# Nanobody variants against an alphaproteobacterial toxin

A surface that mixes exposed methionines and leucines with histidines and charges of both signs poses a chemical problem: a binder must cover the greasy parts without leaving buried polar groups unpaired. Here that surface belonged to a toxin from Alphaproteobacteria, and the binder was a nanobody. All structures and binding outcomes below were computed, not measured.

Target sequence: MSSGDAGPYRLAPRALDDLDDIWRFSAETWSIEQADRYIDELERVFEMIAAMPTLARERSEFTPPVRIHVHESHLIIYTIAAGYIAILRLLGGRQDWVSVLKAADL

Starting nanobody: EVQLVESGGGLVQPGGSLTLSCAASGFTFSILDMAWYRQAPGKKRELVAFISDEGIKYYMDSVKGRFTISRDNAKNSVYLQMNSLRAEDTAVYYCAAQSAELERESWGQGTLVTVSS

Predicted structure:
Amino acid sequence: MSSGDAGPYRLAPRALDDLDDIWRFSAETWSIEQADRYIDELERVFEMIAAMPTLARERSEFTPPVRIHVHESHLIIYTIAAGYIAILRLLGGRQDWVSVLKAADL
Amino acid sequence: EVQLVESGGGLVQPGGSLTLSCAASGFTFSILDMAWYRQAPGKKRELVAFISDEGIKYYMDSVKGRFTISRDNAKNSVYLQMNSLRAEDTAVYYCAAQSAELERESWGQGTLVTVSS
């Protein structure tokens, strides 16, 4: 994970909270080692998205418009900023993510 | 609810070629992003190639220039053309589909590719 504002992607405060929740759930359910592995896996996915940000189409039904990439059972919600991608949320596929995104909880 | 069926795997010599196919059903194919993953014994599953519903392609570095992903929406199919195969390409290859409209990625059962002299 990049520190500060340097790097190809940045996690918004809510996305950092989401990532922490994912880590805690994984650690409690399986193990700290597996939780660490999954976080590392997600960070590689963030790097892939940053390398090819337009892989996911822009969804203009949300305000602001967002792009959504799916990895395992999580949705990675992001936008393209100048020189980096902004990761706004990490939501479970079984959550009512449409309502979350429409509530402007980004 | 998406069903994915891979085919085309087999035994091939180094430097050879294979074409993998994946047929999808049970969902609107034209809005699916499609990918090929592989898993060699004792290794983690890794993304090999990705093609978006709009046709934007991504490849892992080690296969760039050797592998080509493509899709045929009329046949609900995605393909992986593998050229200049190497022993390290030996793995089970999986087709995967994803869309935000699906709760999670969908996976096929896999097809084995063995590259050996």

Numbering is sequential along each chain and follows no antibody scheme. Residues belong to the nanobody unless marked as the target's. Each mutant was built on and compared with the current lead, initially the starting nanobody.

## The end of CDR3 and the CDR1 and CDR2 loops

E105R reversed the charge of Glu105 in CDR3, which hydrogen-bonded to the backbone of target Glu72 while lying near that residue's negative charge. Predicted binding was greatly reduced. No reliable complex emerged, suggesting that a long, positive side chain suited this spot poorly despite the neighboring acid.

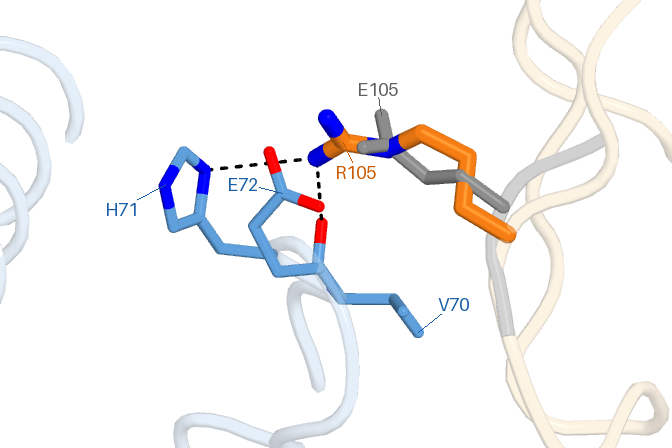
E105R is shown with target Val70, His71 and Glu72, the old side chain in gray, the new in orange and target residues in blue. Dashes in these pictures mark polar contacts in a single prediction; the discussion ignores those that don't recur across predictions.

I31D/I56K changed Ile31 in CDR1, which had no stable contact, and Ile56 in CDR2, which rested on target Met52, Thr54 and Leu55. The pair came out ahead in the prediction and became the current lead. Lys56 stayed against target Leu55 and hydrogen-bonded to the backbone of target Thr54, while Asp31 found no steady partner. The new bond may have helped, but neither mutation was tested alone.

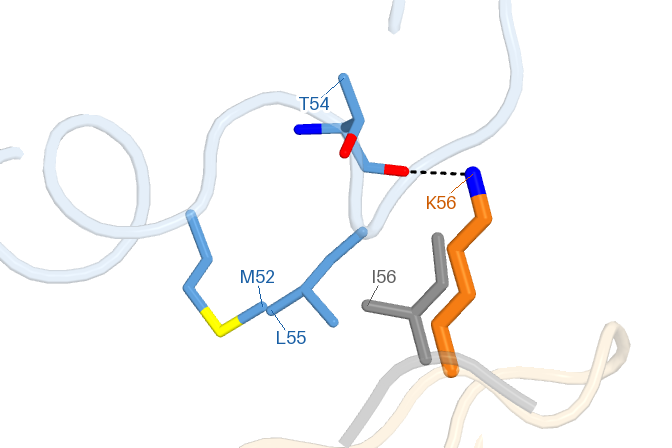
I56K is shown with target Met52, Thr54 and Leu55.

E105L put a hydrophobic residue in place of Glu105, which still lay against target Glu72 and bonded to its backbone. This mutant ranked far lower. It could not be placed with confidence; removing the like charge apparently did not compensate for putting a greasy branch beside polar backbone groups.

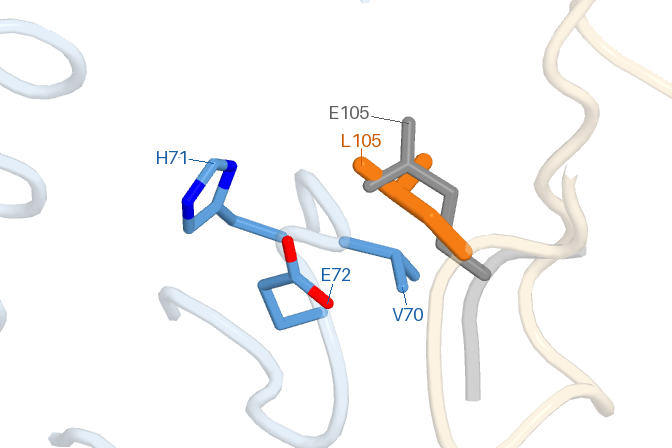
E105L, laid onto the earlier design's pose, is shown with target Val70, His71 and Glu72.

K57F replaced Lys57, which only grazed target Met52 and Leu55. Predicted binding was essentially unchanged, and the mutation was not kept. The ring made the same marginal contacts, probably sitting too far out to bury much surface.

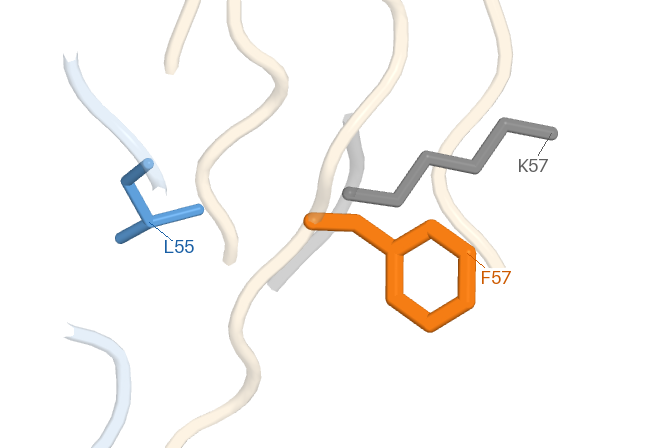
K57F is shown with target Leu55.

## CDR3 against the target's strands

A100V enlarged Ala100, which touched target Trp97. The result was a large predicted gain, and this mutant became the current lead. Val100 reached target Arg59 and Ile68 as well as Trp97, so its two extra methyl groups probably filled space that alanine had left empty. Contacts also shifted elsewhere, including a new salt bridge from framework Lys44 to target Asp40.

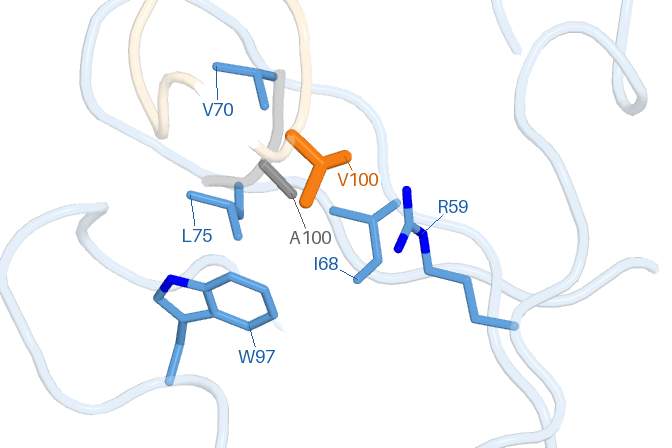
A100V is shown with target Arg59, Ile68, Val70, Leu75 and Trp97.

E105K replaced Glu105, which now hydrogen-bonded to target His71 as well as the backbone of target Glu72. It came out far behind in the prediction. Lys105 retained the backbone-to-backbone bond but lost the other hydrogen bonds, and the salt bridges from Lys44 and Arg45 to target Asp40, Glu41 and Glu72 disappeared. As with arginine, a long cation seemed to disturb the polar network.

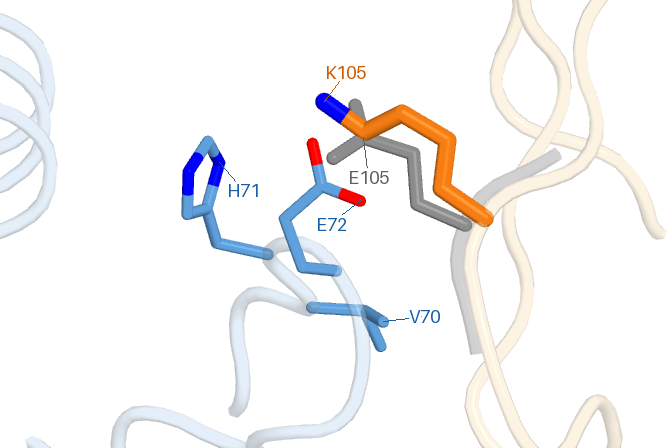
E105K is shown with target Val70, His71 and Glu72.

## The face around target Met48 and His69

F50M exchanged the ring of Phe50, nestled against target Met48, Met52, Leu55 and His69, for a flexible chain. Predicted binding was reduced. Met50 kept contact with target Leu55 and His69 but lost both methionines, suggesting that a broad ring spanned this patch better.

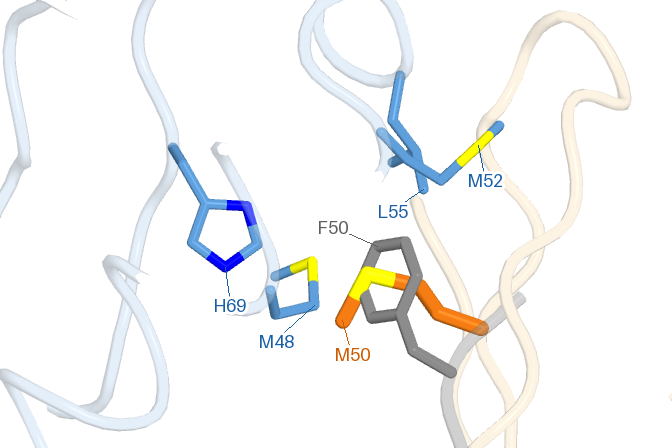
F50M is shown with target Met48, Met52, Leu55 and His69.

Y58F removed the hydroxyl from Tyr58, which leaned on target Met48 and Ala51. The mutant ranked lower. Phe58 kept both contacts and added target Met52, so the contacts did not explain why the hydroxyl was preferred.

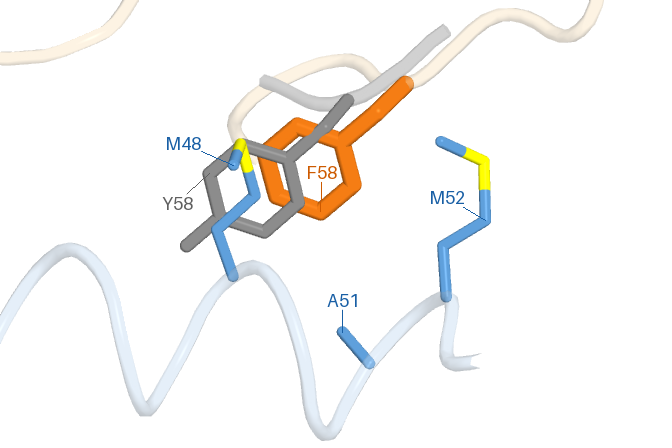
Y58F is shown with target Met48, Ala51 and Met52.

D33T altered Asp33 in CDR1, which just brushed target His69. A large predicted loss followed. Thr33 made no stable contact, and Tyr58 slipped off target Ala51. Such small changes hardly accounted for the loss; aspartate may have supported the shape of the binding loops.

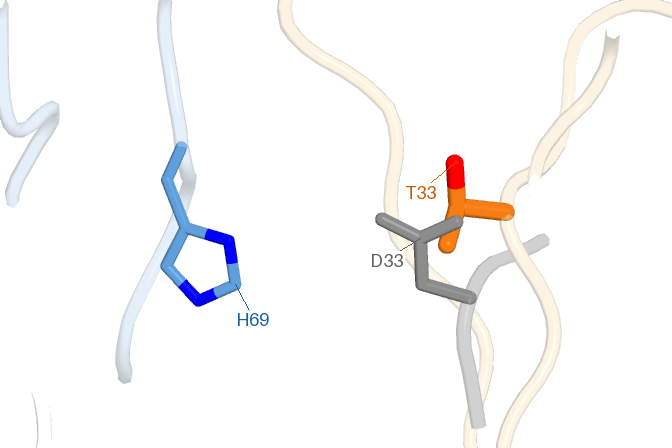
D33T is shown with target His69.

## Across the CDR3 and CDR2 contacts

E105S shortened Glu105, the partner of target His71 and Glu72, and removed its charge. Predicted binding improved, making this mutant the current lead. Ser105 gave up target His71 but preserved the hydrogen bonds to the backbone of target Glu72. A small polar residue probably maintained that pairing without setting two acids side by side.

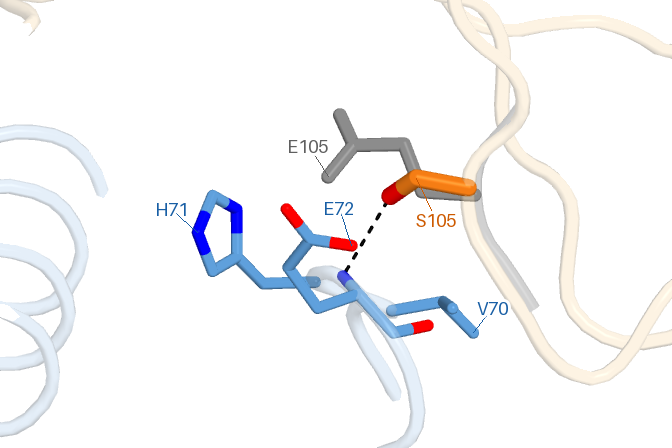
E105S is shown with target Val70, His71 and Glu72.

Y58M took away the aromatic ring with which Tyr58 covered target Met48 and Ala51. The mutation was expected to reduce affinity sharply. Met58 held only target Met48, and Phe50 lost target Met52. The rigid ring may have organized packing across this patch.

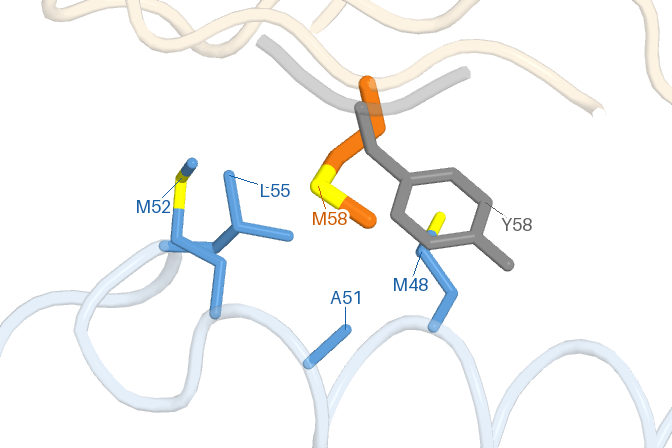
Y58M is shown with target Met48, Ala51, Met52 and Leu55.

Q98G deleted the side chain of Gln98, which lay on target Val70. This mutant fell far behind in the prediction. The nanobody adopted a different pose, with Gly98 faintly touching target Leu16. Lost packing and a more flexible CDR3 could both have contributed.

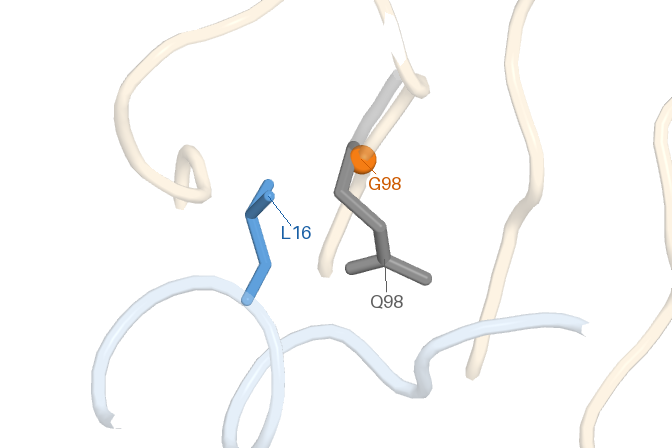
Q98G is shown with target Leu16, with the old binder laid onto the new pose.

F50I/V100W changed both Phe50, on target Met48, Met52, Leu55 and His69, and Val100, on target Arg59, Ile68, Val70 and Trp97. It ranked far below the current lead. No dependable binding geometry was found. Tryptophan may have overfilled its space, or isoleucine may have covered too little, but the effects could not be separated.

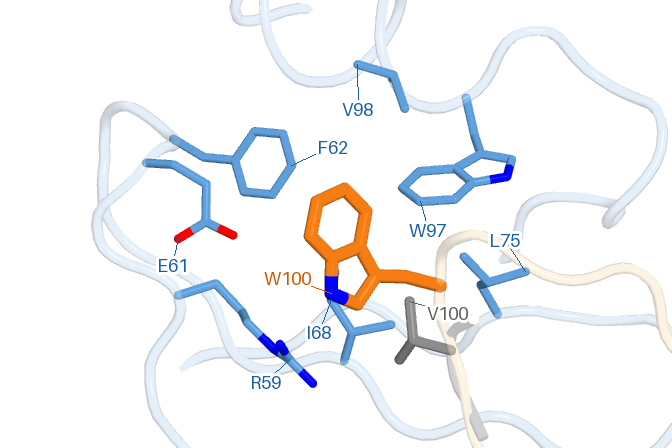
V100W is shown with target Arg59, Glu61, Phe62, Ile68, Leu75, Trp97 and Val98.

S99D introduced a charge at Ser99, which made only glancing contact with target Val70. Predicted binding dropped steeply. With no trustworthy pose, the cause remained uncertain, though another acid near Glu101 and Glu103 might have distorted CDR3.

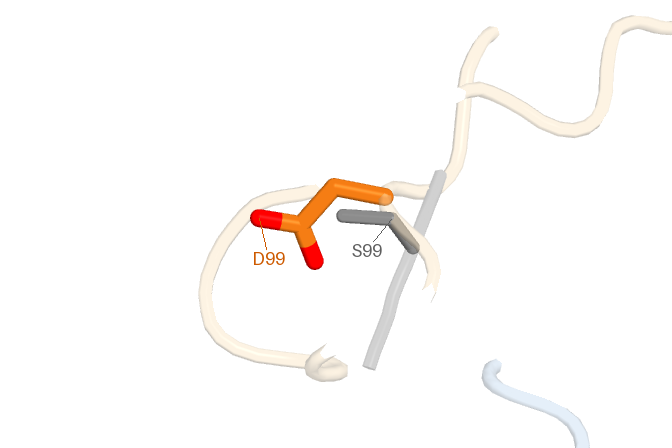
S99D is shown laid onto the earlier design's pose, with no target residue close enough to draw.

S105T added a methyl group to Ser105, which bonded to the backbone of target Glu72. The two designs ranked about level, and serine was retained. Thr105 made the same hydrogen bonds, consistent with either small hydroxyl-bearing residue fitting here.

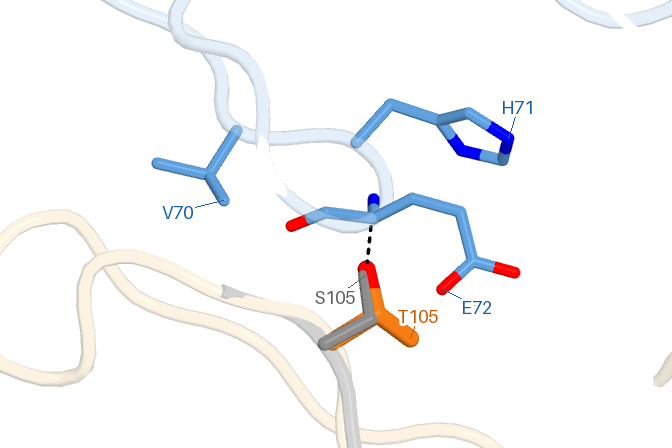
S105T is shown with target Val70, His71 and Glu72.

K56Y replaced Lys56, which by then rested on target Met52 and Thr54. The prediction showed no clear change, so lysine stayed. Tyr56 only skimmed target Met52, Thr54 and Leu55, and Asp53 lost its salt bridge to target Arg57. The contacts did not reveal why these losses were tolerated.

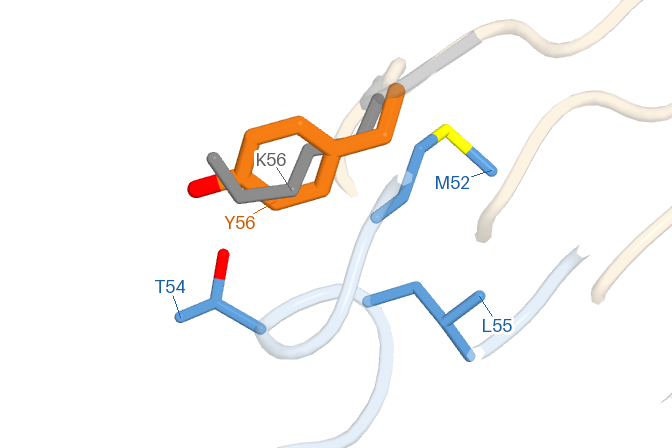
K56Y is shown with target Met52, Thr54 and Leu55.

## The interface as a whole

The best design carried I31D/I56K/A100V/E105S. It ranked far higher than the starting nanobody, and its interface was predicted with confidence.

Final nanobody: EVQLVESGGGLVQPGGSLTLSCAASGFTFSDLDMAWYRQAPGKKRELVAFISDEGKKYYMDSVKGRFTISRDNAKNSVYLQMNSLRAEDTAVYYCAAQSVELERSSWGQGTLVTVSS

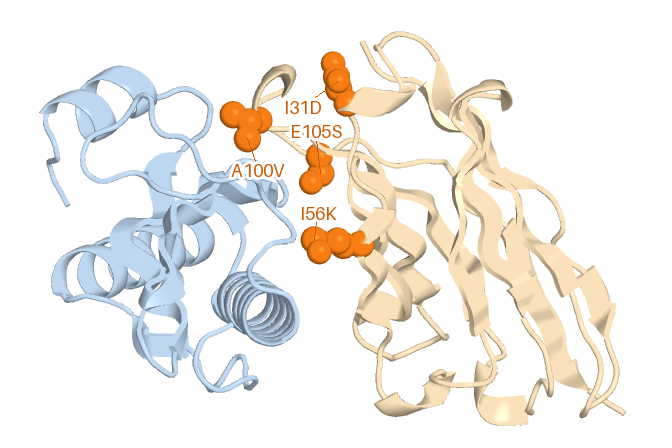
The final complex is shown with the target in pale blue, the binder in pale orange and the side chains that differ from the start as orange spheres.

The predictions favored a CDR3 fitted closely to the target's strands. That meant valine rather than alanine at position 100, Gln98 against target Val70, and a small polar residue, serine or threonine, at 105 to pair with the backbone of target Glu72. In CDR2 they favored aromatic rings, Phe50 and Tyr58 with its hydroxyl, over the patch around target Met48. Framework residues completed the modelled interface, notably Arg45 bridging target Glu41 and Glu72, though none was varied.

Positions 56 and 57 tolerated aromatic replacements without a predicted benefit. The predictions argued against arginine, lysine or leucine at 105, methionine at 50 or 58, glycine at 98, and the F50I/V100W combination. They also favored keeping Asp33 and Ser99, where the one replacement tried at each brought a large predicted loss even though both residues scarcely touched the target.